# Side-chain swaps in a nanobody against TsaE

The target is tRNA threonylcarbamoyladenosine biosynthesis protein TsaE from Chitinophagales.

Target sequence: MTKNFSLSSLERLPDLASEIFLFCPNKKIFALSGEMGSGKTTLIGALCRMLGVKDRVTSPTFPIVNEYYATGRISHIDLYRLNSISEVLNIGIEEYLAGNEYCFIEWPQLIKILLPSDTVFIKIECDKEKRKITITSS

Starting nanobody, numbered sequentially rather than by an antibody scheme: QVQLVETGGGLVQPGGSLRLSCTASGFTFSNALMTWYRQAPGKQRELVAVISADGSTSNYTDSVRGRFTISRDNTKNMVYLQMNSLKPEDTAVYYCNVPFSGSWGQGTQVTVSS

Folding the sequences together gives this model.
Amino acid sequence: MTKNFSLSSLERLPDLASEIFLFCPNKKIFALSGEMGSGKTTLIGALCRMLGVKDRVTSPTFPIVNEYYATGRISHIDLYRLNSISEVLNIGIEEYLAGNEYCFIEWPQLIKILLPSDTVFIKIECDKEKRKITITSS
Amino acid sequence: QVQLVETGGGLVQPGGSLRLSCTASGFTFSNALMTWYRQAPGKQRELVAVISADGSTSNYTDSVRGRFTISRDNTKNMVYLQMNSLKPEDTAVYYCNVPFSGSWGQGTQVTVSS
Repeated sequence: MTKNFSLSSLERLPDLASEIFLFCPNKKIFALSGEMGSGKTTLIGALCRMLGVKDRVTSPTFPIVNEYYATGRISHIDLYRLNSISEVLNIGIEEYLAGNEYCFIEWPQLIKILLPSDTVFIKIECDKEKRKITITSS
Repeated sequence: QVQLVETGGGLVQPGGSLRLSCTASGFTFSNALMTWYRQAPGKQRELVAVISADGSTSNYTDSVRGRFTISRDNTKNMVYLQMNSLKPEDTAVYYCNVPFSGSWGQGTQVTVSS
């Protein structure tokens, strides 16, 4: 199943986040792709806020993994700095993917083969001032 | 452990209204996105509405948009579904839920009879 959205204003981020949860009920693994500065971390922040995260959501580019807490643990993973599947396995990615907890992954290209079949893929494309968001869910 | 209790269902004529209530316990309610689902006879359980943990953002499937309103009261650990302009297609058992809890209540039956 695939659904497309346009986002022209950050004011509409809460609405977009609600549309994603409406389209993808009971999904836990979200893999976000898009160019640097396309809004991956910003969208993850809106999703986390809907889930009840109170903490500031920031890019985990350097620590690789940030954890937040709401009803349970929420993992935010940024694979940008990793260059091989071996490096990703060394951070213990499989435990985050096997858990029954929300997991948001930026730059998932290296690990598509490791992702569960019920992973939600979100692609953010920039077109001038607006964003096209494509959501693919099984 | 998570407990969810739905009330407010009943028999109503087309065009009528009902207000469903859900009492939640066993988790920090104000830190949880809440949902309403429904299950018609012989159908799969389907999502109807979603509301953010702080109540500021809500959304609906197209079949109920404009007719149903989800709301919450975090001081009472309650989530609500106001159902207006009811149609026979809305006949179902309605459930509230917190994602990934694995727990479901008994649900509350809504019957819209022509």

All structures and binding outcomes here are computed, and none has been tested by experiment.

## 1. S to W at position 52

This CDR2 swap is predicted to bind far worse than the starting design, which is the first template. The binder's S52 rests against target M50, whereas the mutant has no reliable pose. An indole ring probably needs more room than this site offers.

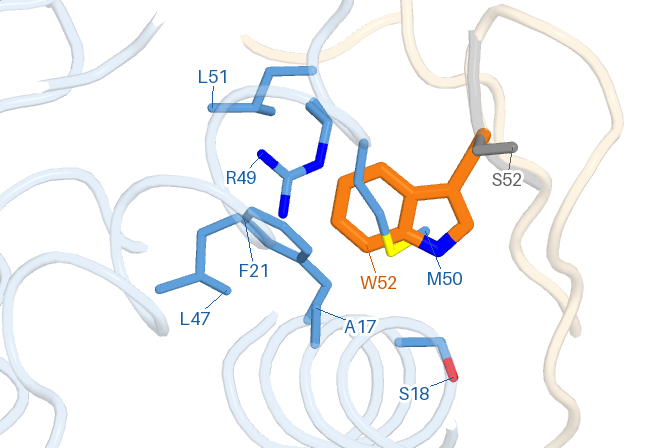
S to W at position 52, overlaid on the template's pose near target F21, M50 and L51, with the old side chain gray, the new one orange and target residues blue. Here and below, any dashes link polar atoms that lie close in one sampled model; only those that persist from model to model count as bonds in the text.

## 2. S to N at position 52

Predicted affinity falls sharply. Asparagine is polar like serine and only modestly larger, yet the complex cannot be modelled with confidence. Together with the tryptophan result, this suggests that the space beside target M50 suits a very small side chain.

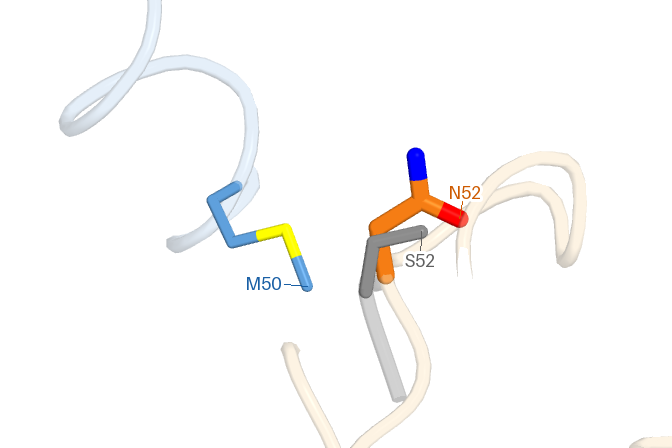
S to N at position 52, beside target M50.

## 3. A to G at position 53

The mutant underperforms in silico. In CDR2, A53 makes a backbone-to-backbone hydrogen bond with target M50, which G53 only grazes. The binder's N31 also loses its hydrogen bond to target K54. Glycine has the same backbone bonding groups, so its extra flexibility may be what unsettles the loop.

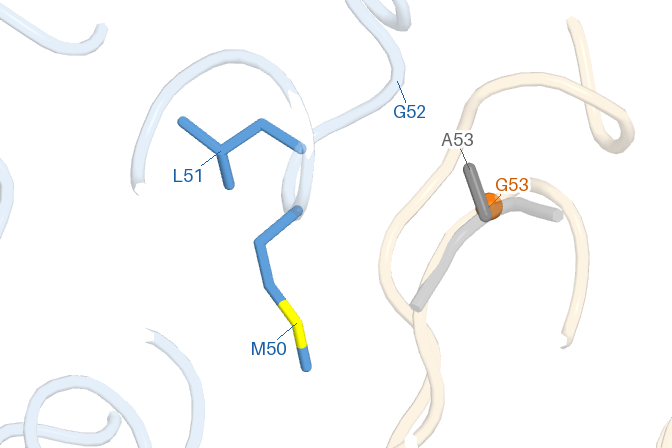
A to G at position 53, with target M50, L51 and G52.

## 4. A to V at position 32 and L to K at position 33

These CDR1 swaps together bring a large predicted loss. A32 only brushes target L51 and T71, while L33 sits against the hydrophobic patch of target F21, M50 and L51. The mutant yields no dependable pose. Burying a lysine charge there is a plausible cause, though the valine may contribute.

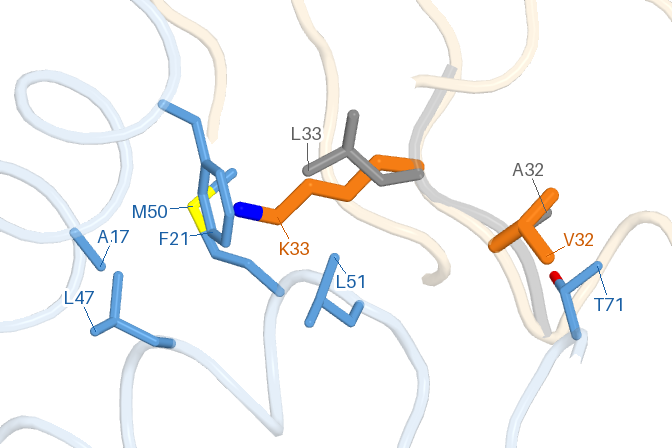
A to V at position 32 and L to K at position 33, overlaid on the template's pose near target F21, M50, L51 and T71.

## 5. F to R at position 100

Arginine at this CDR3 position is predicted to diminish binding greatly. The binder's F100 lies against target N26, K27, K28, N100 and Y102, and with R100 the binding mode becomes uncertain. A positive charge may be unwelcome so close to the target's lysines.

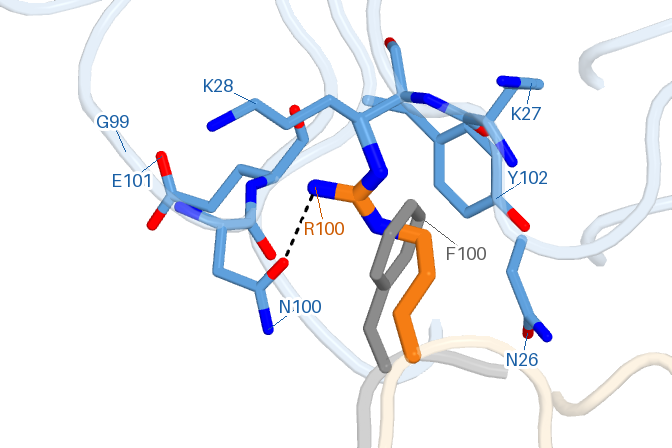
F to R at position 100, with target N26, K27, K28, N100 and Y102.

## 6. V to T at position 50

The mutant underperforms badly in silico. V50, in CDR2, makes only glancing contact with target S18, L22 and M50, which does little to explain why the mutant lacks a credible pose. Threonine replaces a methyl with a hydroxyl, which may be poorly accommodated in these largely nonpolar surroundings.

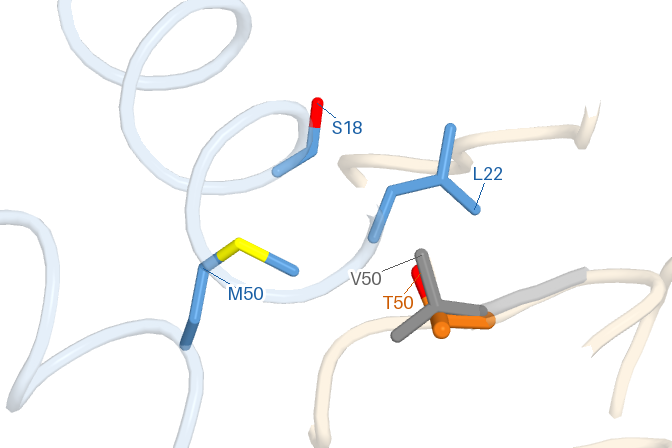
V to T at position 50, overlaid on the template's pose near target S18, L22 and M50.

## 7. L to I at position 33

The isoleucine mutant is predicted to bind much worse. Leucine nestles against target F21, M50 and L51, but its isomer gives no trustworthy complex. Both are hydrophobic, so shape is the likely issue: isoleucine branches at the beta carbon, right next to the backbone.

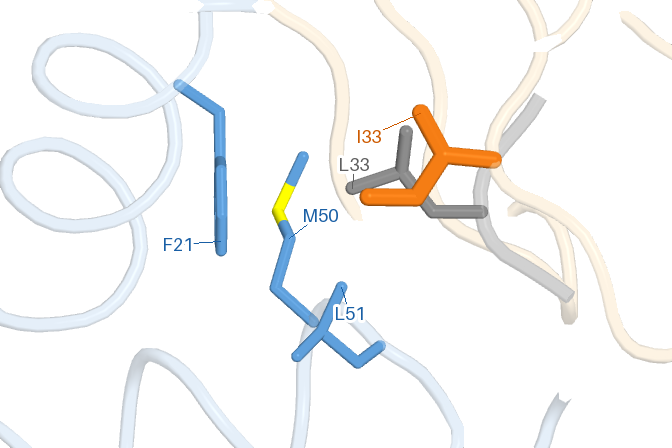
L to I at position 33, with target F21, M50 and L51.

## 8. N to R at position 31

Predicted affinity rises sharply, and this CDR1 mutant becomes the template. N31 hydrogen-bonds to target K54, touches A70 and has a backbone hydrogen bond with T71. R31 instead lies along K54 and A70, hydrogen-bonds to the backbone of target Y69, and adds a backbone-to-backbone bond with T71.

The binder's F27 now also touches target T71, and binder T28 gains a backbone hydrogen bond with it. Arginine's reach, and the closer seating of the loop, may account for the improvement in this setting.

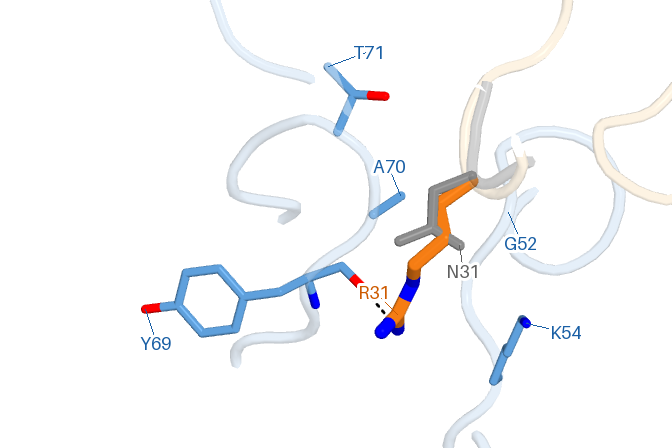
N to R at position 31, with target K54, Y69, A70 and T71.

## 9. L to I at position 33, with R31 present

On the new template, this swap gives a large predicted loss. I33 leaves target F21, M50 and L51 and meets L22 instead. The binder also loses packing of its F27 on target T71, its R31 on K54 and its T57 on M50. The altered branching seems to displace the nanobody as a whole.

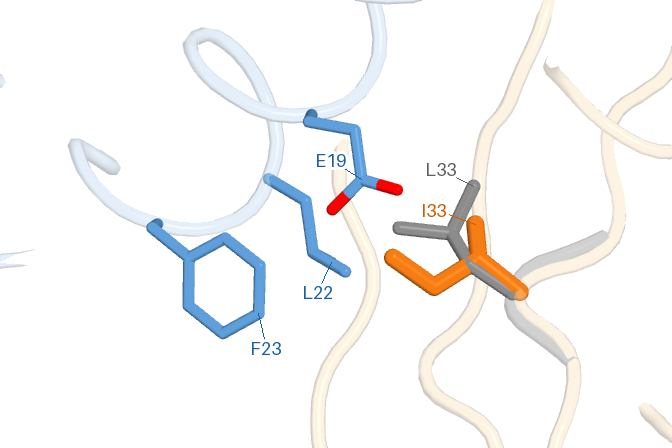
L to I at position 33, with the previous binder overlaid on the new pose near target E19, L22 and F23.

## 10. N to K at position 59 and F to I at position 100

The pair is predicted to diminish binding severely. In CDR2, N59 hydrogen-bonds to target S18 and E19 and packs against S18 and L22, while F100 covers the target surface around N26 to K28. No convincing pose emerges for the mutant. Lysine may be too long to reproduce asparagine's bonds, but the effects of the swaps cannot be separated.

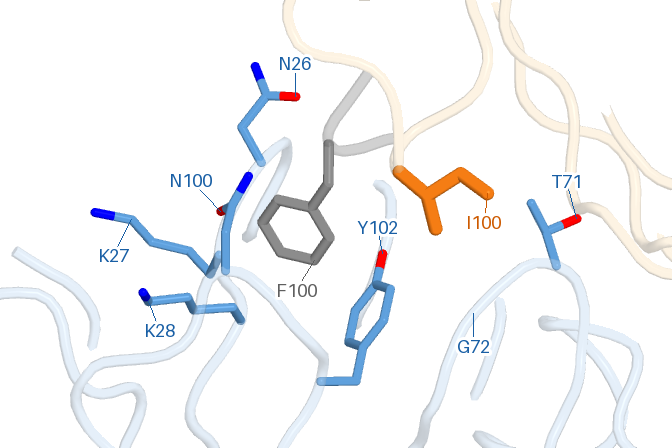
F to I at position 100, overlaid on the template's pose near target N26, K27, K28, N100 and Y102.

## 11. F to G at position 100

This mutant outperforms the template in silico and replaces it, keeping R31. The ring's packing disappears, and G100 makes backbone hydrogen bonds with target N26 and N100. Meanwhile, target T71 loses its contact with binder F27 and backbone hydrogen bonds with binder T28 and R31.

The ring is evidently dispensable in the model. Glycine may let CDR3 bring its backbone up to this polar surface, without the charge that arginine introduces.

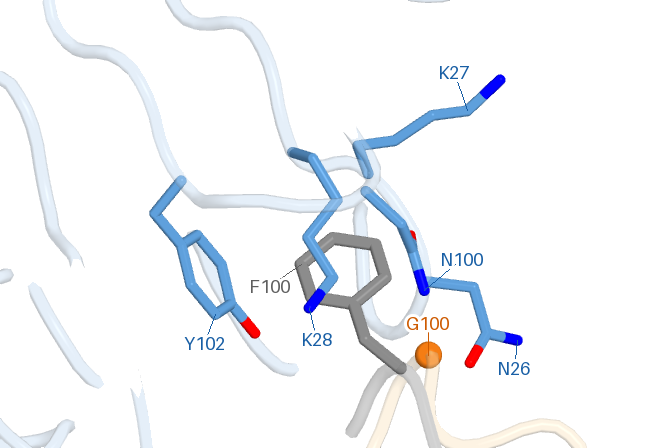
F to G at position 100, with target N26, K27, K28, N100 and Y102.

## 12. L to M at position 33 and P to M at position 99

The double swap is predicted to boost binding, so both methionines join R31 and G100 in the template. M33 retains leucine's packing on target F21, M50 and L51 and adds a backbone-to-backbone hydrogen bond with L51. In CDR3, P99 merely skims target P25, N26, K28 and Y102, whereas M99 settles against F21 and P25. The backbone of G100 switches its hydrogen bonding from target N26 and N100 to K28.

Flexible, unbranched side chains may mould well around target F21, though neither swap can be credited alone.

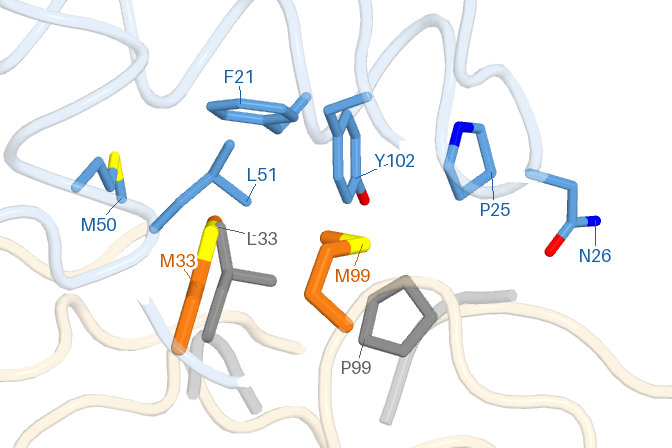
L to M at position 33 and P to M at position 99, with target F21, P25, M50 and L51.

## 13. M to V at position 33 and M to L at position 99

Predicted affinity drops steeply. V33 still touches target M50 and L51 but loses F21 and the backbone bond to L51. L99 keeps methionine's contacts with target F21 and P25. G100 trades its bond to target K28 for one to the P25 backbone, binder Y37 loses its hydrogen bond to target N26, and binder T57 leaves target M50.

Valine is the likelier cause, being short and beta-branched, although leucine is not tested separately.

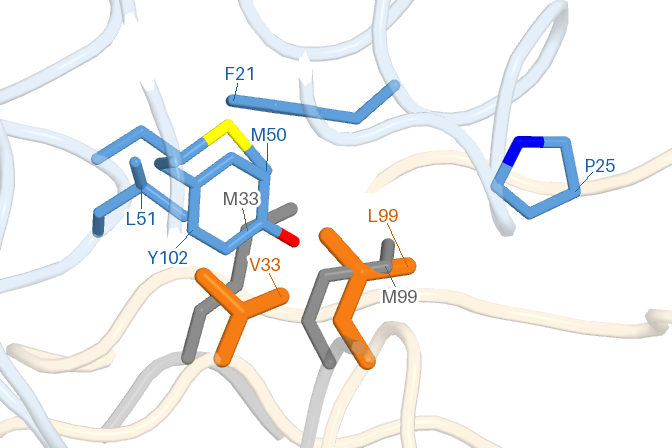
M to V at position 33 and M to L at position 99, with target F21, P25, M50 and L51.

## 14. R to N at position 31

Predicted binding is about the same, and the template keeps R31. N31 holds on to target A70 but gives up the packing on K54 and the hydrogen bond to the Y69 backbone. Arginine's earlier advantage therefore seems to depend on context, perhaps fading once positions 33, 99 and 100 have changed.

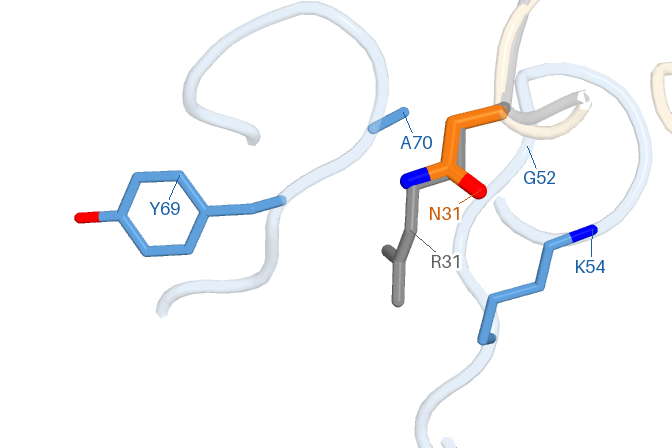
R to N at position 31, with target K54, Y69 and A70.

## 15. S to T at position 30

The mutant performs on a par with the template in silico and is not carried forward. S30, in CDR1, hardly reaches target K54, while T30 makes a backbone hydrogen bond with it. The binder's framework Y37 loses its bond to target N26, so the changes may offset each other.

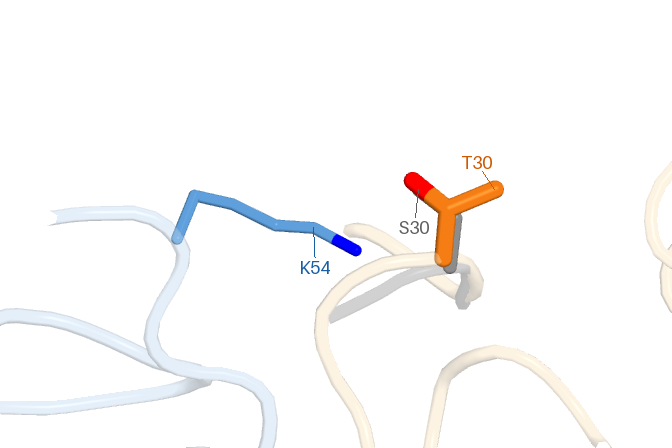
S to T at position 30, beside target K54.

## 16. N to Q at position 59 and M to V at position 99

This combination is predicted to bind far worse, and its placement on the target is unresolved. Glutamine keeps the amide that N59 offers to target S18 and E19 but carries it one carbon farther out. Valine has less reach than M99 toward target F21 and P25. Either mismatch could be responsible.

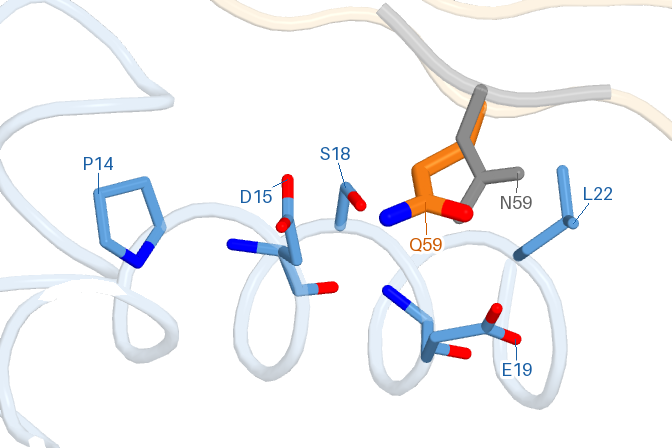
N to Q at position 59, overlaid on the template's pose near target S18, E19 and L22.

## 17. N to Y at position 59 and V to S at position 98

The result is a large predicted loss, with no well-defined pose. Tyrosine is much bulkier than N59 and may crowd the target helix at S18, E19 and L22. V98 scarcely contacts target T71, but serine could alter how CDR3 is supported, so the cause remains open.

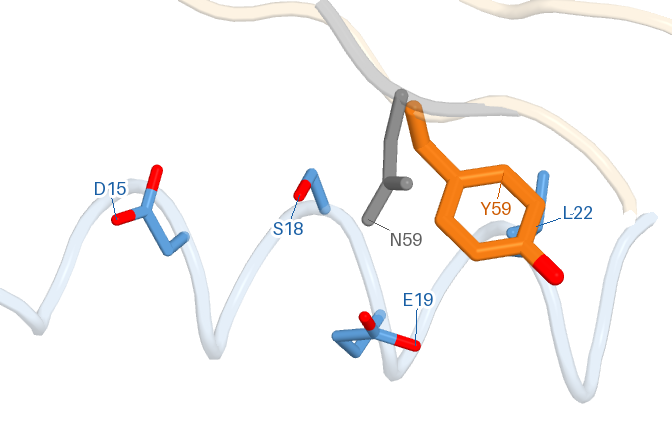
N to Y at position 59, overlaid on the template's pose near target S18, E19 and L22.

## 18. S to Y at position 30 and T to V at position 57

Predicted affinity is essentially unchanged, and the template stands. Y30 packs against target K54, which serine only grazes. In CDR2, V57 keeps threonine's contacts with target P14 and M50, suggesting that the hydroxyl is unnecessary. The binder's M33 loses its backbone bond to target L51, possibly cancelling any benefit from the added packing.

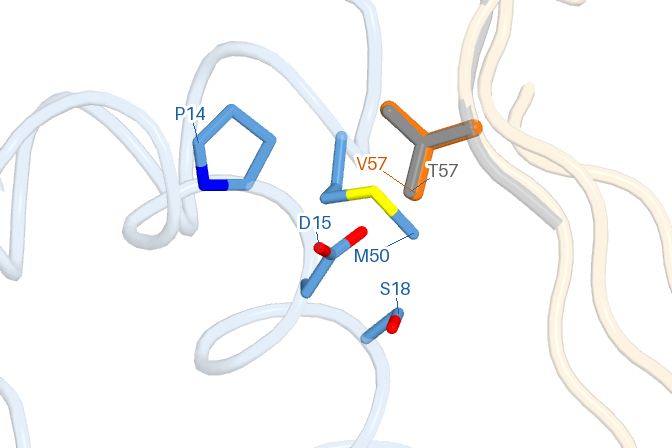
T to V at position 57, with target P14, D15, S18 and M50.

## The final design and what the target wants

The best design is mutant 12, which carries R31, M33, M99 and G100. It has a confidently modelled interface and is predicted to bind far better than the starting nanobody.

Final sequence: QVQLVETGGGLVQPGGSLRLSCTASGFTFSRAMMTWYRQAPGKQRELVAVISADGSTSNYTDSVRGRFTISRDNTKNMVYLQMNSLKPEDTAVYYCNVMGSGSWGQGTQVTVSS

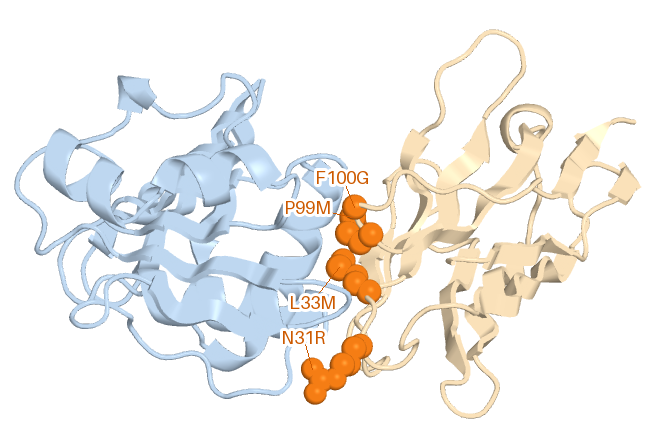
The final complex, with the target pale blue, the binder pale orange and side chains that differ from the start as orange spheres.

The predictions favor hydrophobic cover for target F21, M50 and L51. Binder position 33 suits methionine or leucine, and methionine at 99, introduced together with M33, extends the cover to target P25. In CDR2, they favor a small S52 and A53 against target M50, a nonpolar V50 by target L22, and the short amide of N59 at target S18 and E19. In the framework, binder L47 packs on target L22 and P25, and binder Y37 bonds to N26, though neither is varied.

At binder position 100, glycine is preferred, with its backbone bonding to target K28. Arginine at 31 reaches the backbone of target Y69, although asparagine does about as well in the final context. Positions 30 and 57 appear more tolerant.

The models argue against beta-branching at 33, larger side chains at 52, glycine at 53, threonine at 50 and arginine at 100. Lysine at 33 and replacements for N59 also look risky, though they appear only alongside other swaps.